Design review of an antibody Fv against a Streptomyces DUF4232 domain-containing protein

Target sequence: MAIEAGSVCTSLTDRRYEVSCGTTAFGDIRYNCTAGQRVRCPRTAAVTLRNVGRIPMAVIVVSGVREGDRRFAPPTALAPGSTVTLRPRPEGGYFFDILVRSVKPGHGVVKVLAVR

Starting heavy and light variable domains: VH: DVQLQESGPSLVKPSQTLSLTCSVTGDSITNGLWSWIRKFPGNRLEYMGYVDYGGSAYYNPSLKSRISITRDTSKNQYYLDLNSVTTEDTATYYCANRALDYWGQGTLVTVSA VL: DIVLTQSPATLSVTPGNSVSLSCRASQSVSSVLHWYQQKSHESPRLLIKYASTLESGIPSRFSGSGSGTDFTLSINSVETEDFGMYFCQQEYSSPPTFGGGTKLEIK

Co-folded model of the target and the binder:
Amino acid sequence: MAIEAGSVCTSLTDRRYEVSCGTTAFGDIRYNCTAGQRVRCPRTAAVTLRNVGRIPMAVIVVSGVREGDRRFAPPTALAPGSTVTLRPRPEGGYFFDILVRSVKPGHGVVKVLAVR
Amino acid sequence: DVQLQESGPSLVKPSQTLSLTCSVTGDSITNGLWSWIRKFPGNRLEYMGYVDYGGSAYYNPSLKSRISITRDTSKNQYYLDLNSVTTEDTATYYCANRALDYWGQGTLVTVSA
Amino acid sequence: DIVLTQSPATLSVTPGNSVSLSCRASQSVSSVLHWYQQKSHESPRLLIKYASTLESGIPSRFSGSGSGTDFTLSINSVETEDFGMYFCQQEYSSPPTFGGGTKLEIK
């Protein structure tokens, strides 16, 4: 199921690997906009996250201009209690995924506050 | 601690399908993104693809017509199938997480008649 | 695909001396470039992520720099355990690609 406001992403106890936050099978983090779509598909413009855990997190936007052209942005730091709004690059392009990872040992918890 | 271990045949005949298993212990595979990498003789590394949180796979275009990466969450395993192999597919195959900071030990697969 | 060209292919060094290894990308990879060490009969080991961030547990004699297309891995005062292969890897643009490697060997 696609992400929505109130969704929670939990990273594991260390920074060994990433967890996908609200992945879709078909090219948008929220909308099923792949083969078989006849009309312009909506695309997610932004996702707002807050780190509601106790450890620093890193977040990575996966975006691109075409479904097969996934680009992984440099990580954005997300300190405990902080909020960030993430957008695809280029603006108006596909917002494929958000990857989250703990920066220190411990459970990282990121909450989706808004999806646009 | 998360550990990855490759398993499968060490010898495959040309035109057959190379099938490998990665067994993940220490955590659920639903908590990560998981990839396959191979190293050819002569130290050339090639990223083959990964499977994401929702079970969708993403492949190197050079392999897209021949490759399948799947998973079985009940067994905590993910798999590589590479169709129609030739001797040029002889390599050491590694499983790893997508960010490539956790690797299995690797398994040599030789493609020979 | 983004081509990563590593130079030199082989670097001979006396322990205690310092070295720099080059990785050049055919187009910008921003800072999304990583460095790995691989010793004989071992899996690759992550050293530096995102051009300059030292991985936990890696000795401080390793450092990385660069952005865009030109990247450098530096080893101050090479130790005998440092000999082996070094690879750069980009994951900025799909598919991720690796450089051809630099072999660091004893002089």

The site on the DUF4232 protein centred on the strand residues Tyr17 to Ser20, Arg70 to Phe72, Leu99 and Arg101, with Arg16, Pro74 and Pro75 in adjoining loops. In the starting design, heavy Arg98 and Asp101 formed salt bridges with target Glu18 and Arg101, respectively. Light Tyr92 and Ser94 made backbone hydrogen bonds with target Phe72 and Arg70, while light Val32 and Tyr50 rested against the loop prolines. Numbering runs sequentially along each chain and follows no antibody scheme. All structures and effects described here were computed rather than measured.

The first candidate, heavy Asn97Asp, was predicted to tighten the grip on the target. The asparagine, in CDR-H3, had only grazed target Tyr17, and the aspartate made no steady contact, so direct contacts did not explain the gain. A negative charge may have suited a surface bearing target Arg16 and Arg101. This variant became the parent sequence, the design on which further mutations were made and judged.

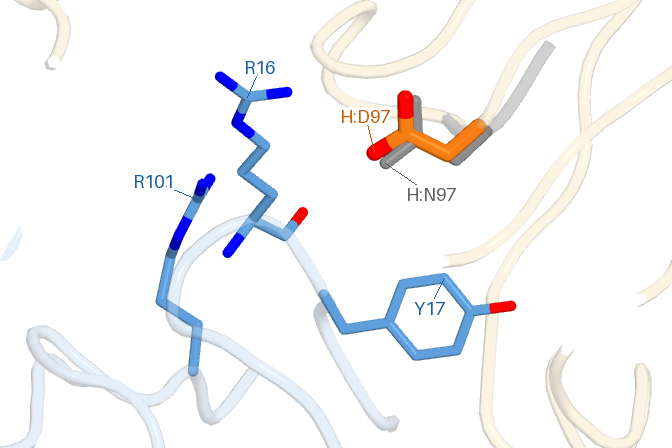
Heavy Asn97Asp is shown with the old side chain in gray, the new one in orange, and target Arg16, Tyr17 and Arg101 in blue. These views use one predicted model apiece and draw its polar contacts as dashes; a bond that most other predictions lack is treated as absent in the text.

Heavy Ser56Asn against the parent sequence was a tie in predicted binding. In CDR-H2, the serine had rested against target Ala25, whereas the asparagine only brushed Thr24 and Ala25. Exchanging small polar side chains beside this part of the target seemed to matter little, and the serine stayed.

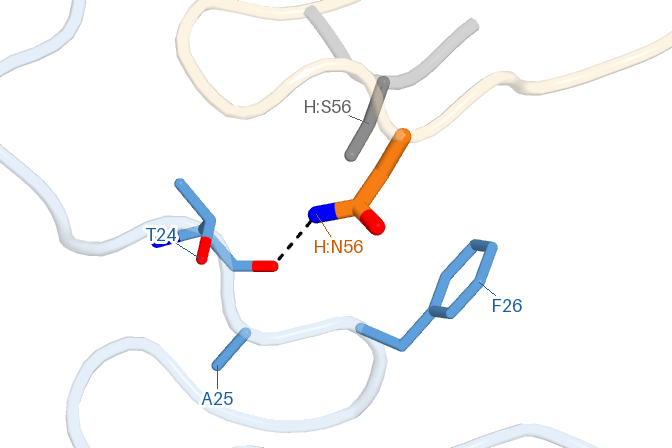
Heavy Ser56Asn is shown with target Thr24, Ala25 and Phe26.

Modelled binding strength for heavy Tyr58Asp + heavy Asp101Glu + light Tyr50Trp was far lower than for the parent sequence. Heavy Tyr58 in CDR-H2 had hydrogen-bonded to the backbone of target Thr24 and Ala25 and lain against Ala25 and Arg70; the aspartate kept only the Arg70 contact. Heavy Glu101 preserved the salt bridge to target Arg101, and light Trp50 extended its position's reach from target Pro75 to Ile60 and Pro74 as well. Elsewhere, light Tyr92 and Ser94 lost hydrogen bonds to the target backbone. The larger ring apparently could not offset the losses, but no single mutation could be blamed, and none was kept.

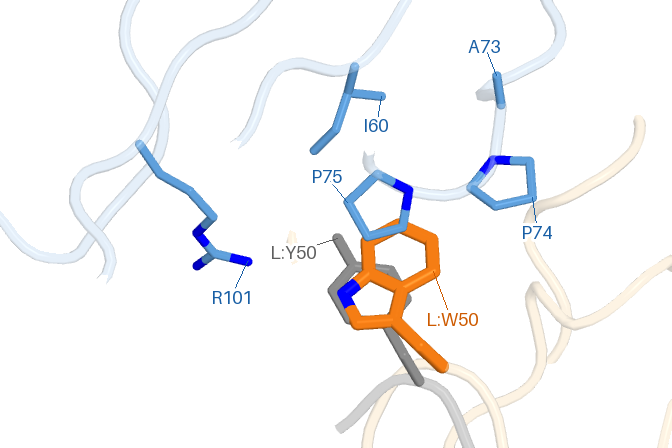
Light Tyr50Trp is shown with target Ile60, Ala73, Pro74, Pro75 and Arg101.

With heavy Tyr50Leu, the predicted grip loosened sharply. Both side chains at this CDR-H2 position touched target Phe72, but with leucine the Fv shifted on the target. Light Tyr92 came away from target Arg71, and the backbone pairing of CDR-L3 with target Arg70 and Phe72 broke. The tyrosine probably helped to hold the Fv in the orientation that this pairing needed, and it was retained.

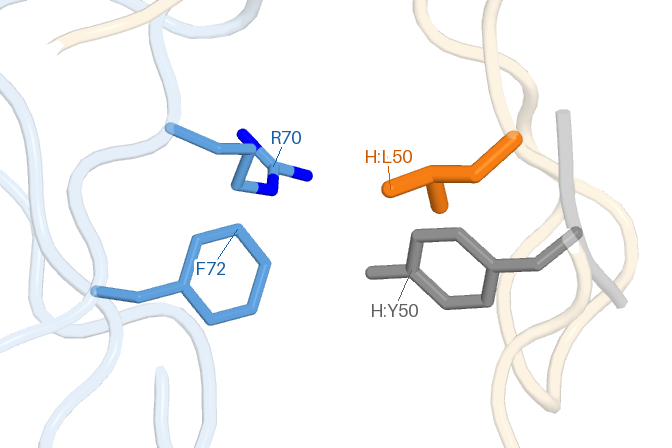
Heavy Tyr50Leu is shown with target Arg70 and Phe72.

Comparing heavy Asp52Tyr with the parent sequence gave the variant the advantage in computed binding. The short CDR-H2 aspartate had scarcely reached target Thr23. The tyrosine lay against target Ser20 and Thr24 and hydrogen-bonded to the target's own Asp97. A long ring with a polar tip plausibly spanned a gap that the aspartate had left open. The mutation joined the parent sequence.

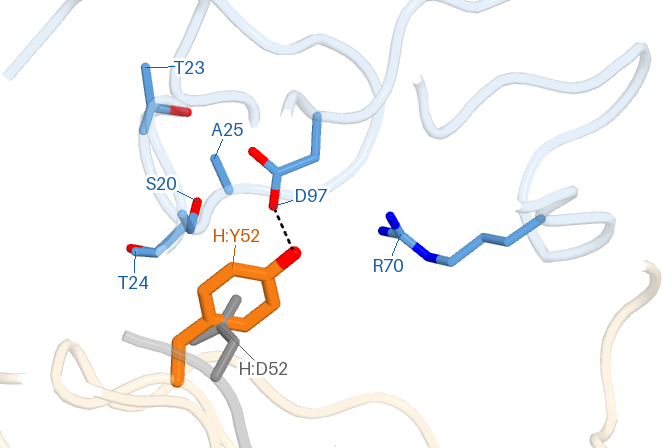
Heavy Asp52Tyr is shown with target residues including Ser20, Thr23, Thr24 and Asp97.

For heavy Tyr50Glu + heavy Ser56Ala + heavy Ala99Pro, predicted binding strength fell far below that of the parent sequence. Heavy Glu50 formed a salt bridge with target Arg70, which the tyrosine had only skimmed, and heavy position 56 stayed against target Phe26. In CDR-H3, Pro99 met target Tyr17 in place of the alanine's faint contacts with Glu18 and Arg101. Its neighbours changed too: heavy Asp97 reached target Tyr17 and heavy Arg98 gained a backbone hydrogen bond with target Glu18, but heavy Asp101 lost its salt bridge. Heavy Tyr52 also let go of target Thr24 and Asp97. The new contacts seemed to come at the cost of more useful ones, and the set was dropped.

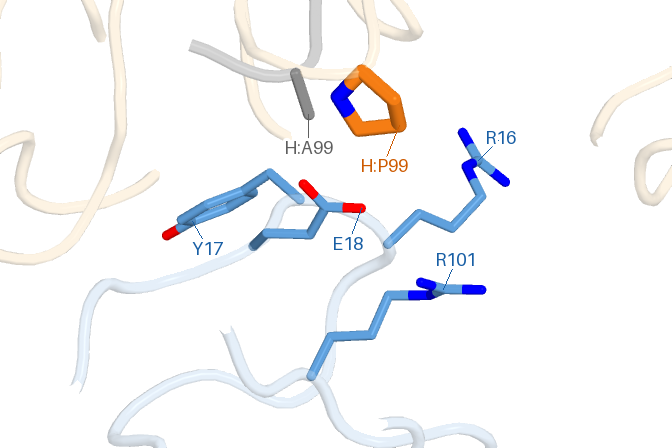
Heavy Ala99Pro is shown with target Arg16, Tyr17, Glu18 and Arg101.

Heavy Arg98Phe greatly loosened the modelled grip. This CDR-H3 arginine had paired with target Glu18 while lying against Phe72 and Leu99, and the variant could not be placed on the target with confidence. Phenylalanine offers a nonpolar surface but no charge, so losing the salt bridge was a likely cause. The arginine remained.

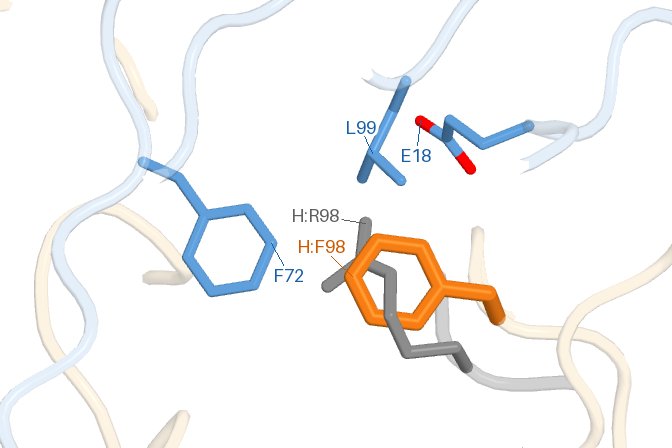
Heavy Arg98Phe is shown with target Glu18, Phe72 and Leu99.

Between light Ser94Lys and the parent sequence, predicted binding favored the parent by a wide margin. The CDR-L3 lysine still touched target Arg70 and hydrogen-bonded to its backbone, but the backbone-to-backbone bond made by the serine was gone. Heavy Tyr52 also withdrew from target Ser20 and Thr24, and light Tyr92 from target Arg71. The contacts did not show which of these changes mattered most. The lysine was not adopted.

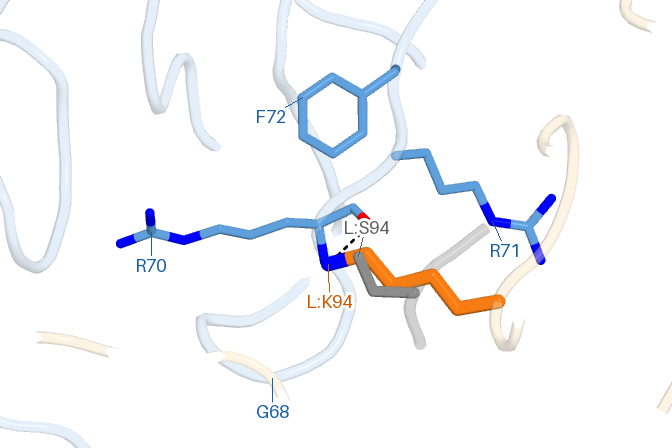
Light Ser94Lys is shown with target Gly68, Arg70, Arg71 and Phe72.

Binding strength for heavy Ala99Ser + heavy Tyr102Trp + light Ser94Arg was predicted to be higher than for the parent sequence. Heavy Ser99, like the alanine, hardly touched target Glu18 and Arg101. Heavy Trp102, also in CDR-H3, lay against target Arg16, where the tyrosine had met both Arg16 and Tyr17. Light Arg94 gave up the serine's hydrogen bonds and lay along target Arg70 and Phe72, despite the like charge of Arg70. Light Tyr92 gained packing against Phe72, while heavy Tyr52 lost its contacts with target Ser20 and Asp97.

Tryptophan is a good partner for an arginine's flat, charged group, and fuller coverage of target Phe72 may also have helped, but neither effect was isolated. Given the lysine result, there was no reason to think that positive charge itself was useful at light position 94. All three mutations were carried forward.

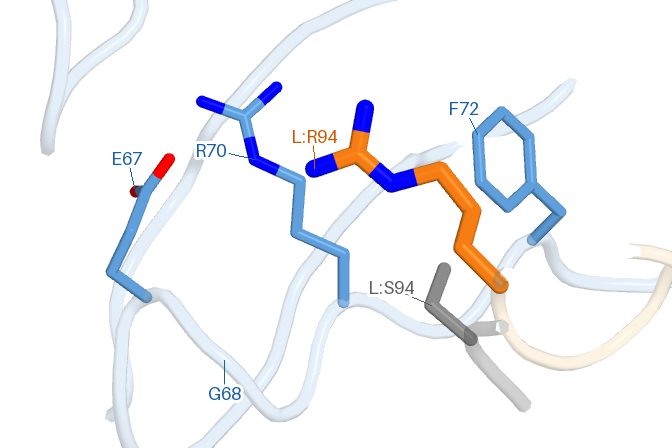
Light Ser94Arg is shown with target Glu67, Gly68, Arg70 and Phe72.

The computed grip of the light Tyr92Leu variant was much looser. Leucine kept the contact with target Arg71 and the backbone hydrogen bond with Phe72, but it no longer packed against Phe72. This suggested that the aromatic side chain supplied something that backbone pairing alone could not, and the tyrosine stayed.

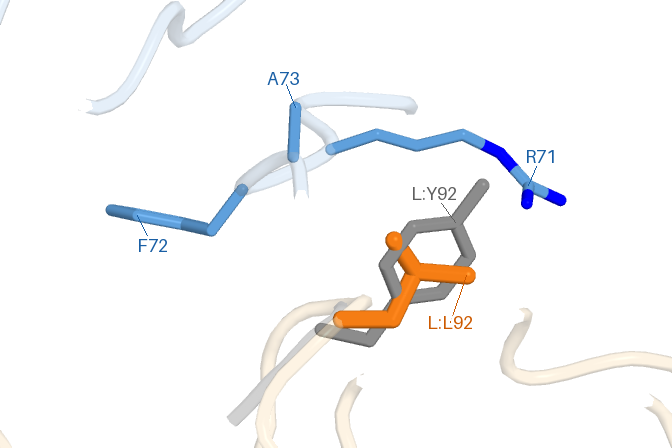
Light Tyr92Leu is shown with target Arg71, Phe72 and Ala73.

Heavy Tyr53Trp and the parent sequence tied in modelled binding. The CDR-H2 tyrosine had leaned on target Ser20, whereas the tryptophan found no lasting partner; elsewhere, light Ser93 gained a hydrogen bond to target Arg71. Either the Ser20 contact was worth little or the changes cancelled. The parent sequence was unchanged.

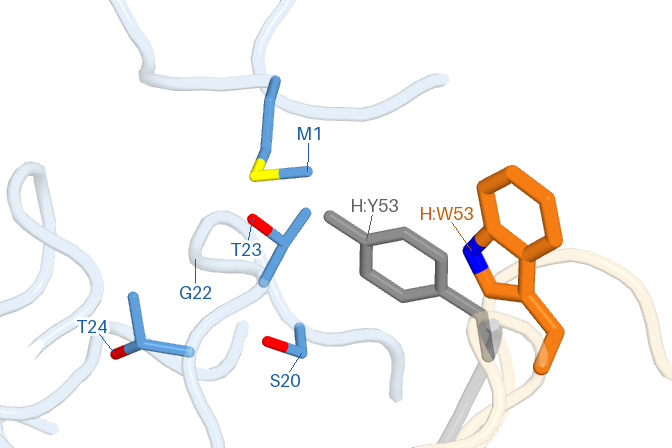
Heavy Tyr53Trp is shown with target residues including Ser20, Gly22, Thr23 and Thr24.

Expected binding strength for heavy Gly32Ser + light Lys49Ser + light Arg94Trp was level with that of the parent sequence. The light mutations removed like-charge pairings, between framework Lys49 and target Arg101 and between light Arg94 and target Arg70. Light Trp94 still covered target Arg70 and Phe72 and restored the backbone bond with Arg70. In CDR-H1, Ser32 lost the glycine's backbone hydrogen bond to target Tyr17 and merely grazed Glu18, while heavy Asn31 picked up contacts with target Ser11, Thr13 and Glu18. However, the heavy Asp101 salt bridge and the packing of light Tyr92 against target Phe72 disappeared. Gains and losses appeared to balance, and the set was not kept.

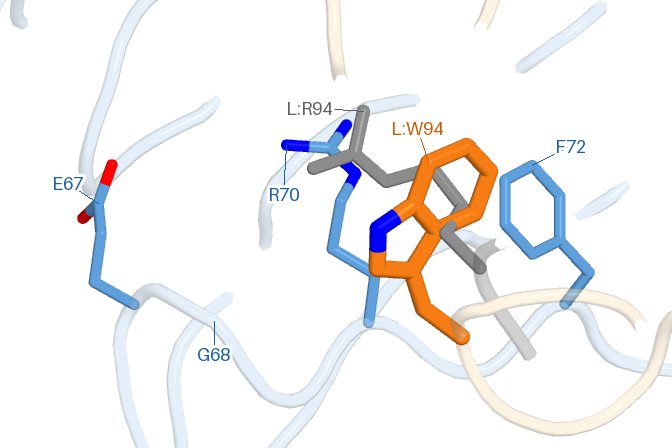
Light Arg94Trp is shown with target Glu67, Gly68, Arg70 and Phe72.

Heavy Asp27Glu + heavy Ser99Pro + light Tyr50Arg was predicted to loosen the grip severely. Heavy Asp27 had been in slight contact with target Thr13, and heavy Ser99 with target Glu18 and Arg101, while light Tyr50 had rested on target Pro75. The variant gave no reliable bound arrangement, so its contacts could not be read. Proline may have distorted CDR-H3, or arginine may have been a poor substitute for a ring against Pro75. The mutations were discarded.

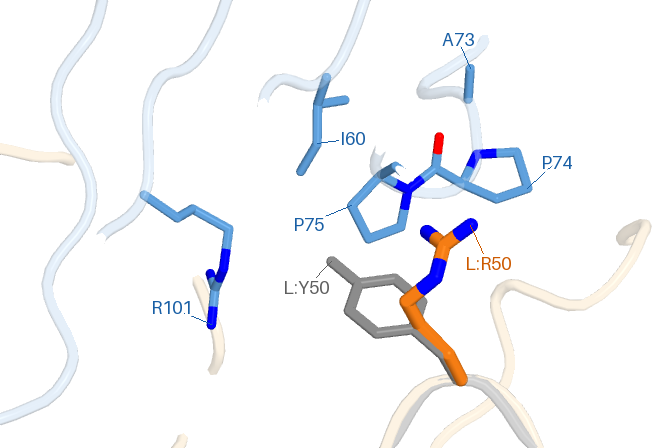
Light Tyr50Arg is shown with the variant superimposed on the parent's pose, beside target Ile60, Ala73, Pro74, Pro75 and Arg101.

Heavy Tyr53Phe against the parent sequence came out even in predicted binding. The phenylalanine did not hold the tyrosine's contact with target Ser20, but neighbouring heavy Tyr52 took it up. As with tryptophan, position 53 appeared to tolerate a different aromatic ring. The tyrosine was left in place.

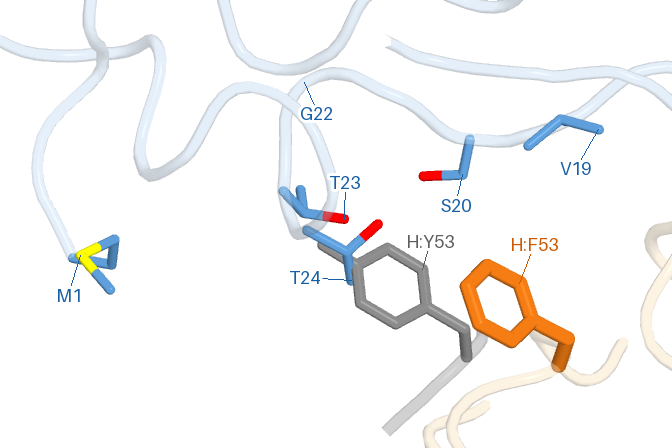
Heavy Tyr53Phe is shown with target residues including Val19, Ser20, Gly22 and Thr23.

Computed binding strength for heavy Ser28Val + heavy Leu33Phe + heavy Tyr53His was lower than for the parent sequence. In CDR-H1, Val28 lost the serine's backbone hydrogen bond to target Tyr17, while Phe33 spread over target Glu18, Val19, Ser20 and Leu99, where the leucine had met only Val19. Heavy His53 left target Ser20, which heavy Tyr52 again took up, and heavy Asp27 settled against target Tyr17. Since the Ser20 contact had proved dispensable before, the lost hydrogen bond or crowding by the phenylalanine were plausible causes, though neither was tested alone. The set was not adopted.

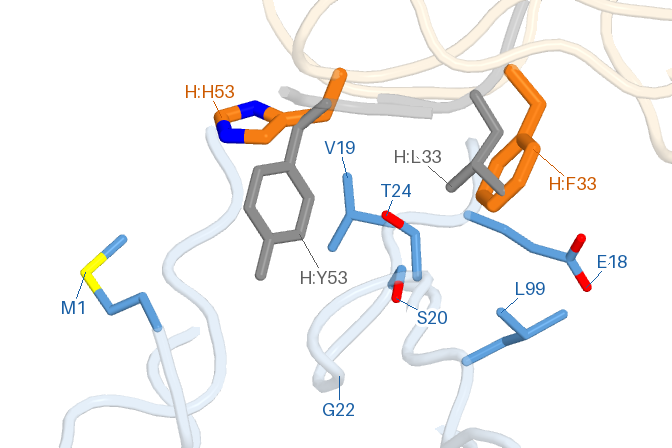
Heavy Leu33Phe and heavy Tyr53His are shown with target residues including Glu18, Val19, Ser20 and Leu99.

The best design was the ninth candidate, which carried heavy Asp52Tyr + heavy Asn97Asp + heavy Ala99Ser + heavy Tyr102Trp + light Ser94Arg. It was predicted to bind far better than the starting design, and its interface was modelled with confidence.

Final heavy and light variable domains: VH: DVQLQESGPSLVKPSQTLSLTCSVTGDSITNGLWSWIRKFPGNRLEYMGYVYYGGSAYYNPSLKSRISITRDTSKNQYYLDLNSVTTEDTATYYCADRSLDWWGQGTLVTVSA VL: DIVLTQSPATLSVTPGNSVSLSCRASQSVSSVLHWYQQKSHESPRLLIKYASTLESGIPSRFSGSGSGTDFTLSINSVETEDFGMYFCQQEYSRPPTFGGGTKLEIK

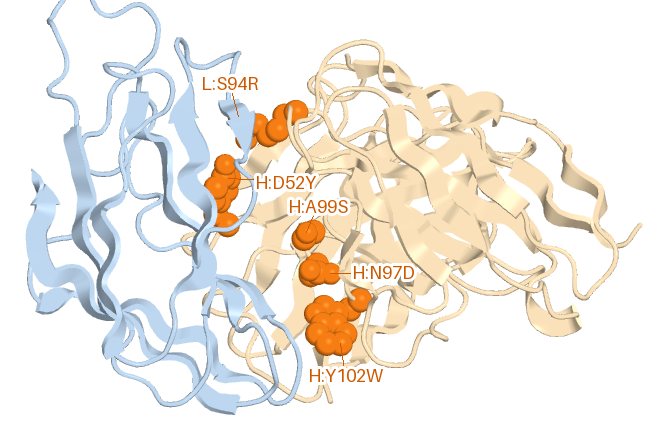
The whole final complex is shown with the target in pale blue, the binder in pale orange, and the side chains that differ from the start as orange spheres.

Overall, the predictions favored a binder that matched the target's charges and surrounded its Phe72. The clearest requirements were arginine at heavy 98, facing target Glu18 and Phe72, and tyrosine at heavy 50 and light 92, where leucine was a poor replacement. Tyrosine at heavy 52 and aspartate at heavy 97 each helped as single mutations, whereas heavy Ser99, heavy Trp102 and light Arg94 were supported only as a group. The final model also placed heavy Asp101 and light Glu55 against target Arg101 and Arg16, CDR-H1 around target Tyr17, and light Val32 and Tyr50 on the loop prolines, although these contacts were not tested individually.

The models left room for other aromatic rings at heavy 53 and for asparagine at heavy 56. They disfavored lysine at light 94 and, less certainly because the mutations came in sets, proline at heavy 99 and replacement of heavy Tyr58 or light Tyr50. A larger ring or a new salt bridge was no guarantee of stronger predicted binding, particularly when established contacts elsewhere gave way.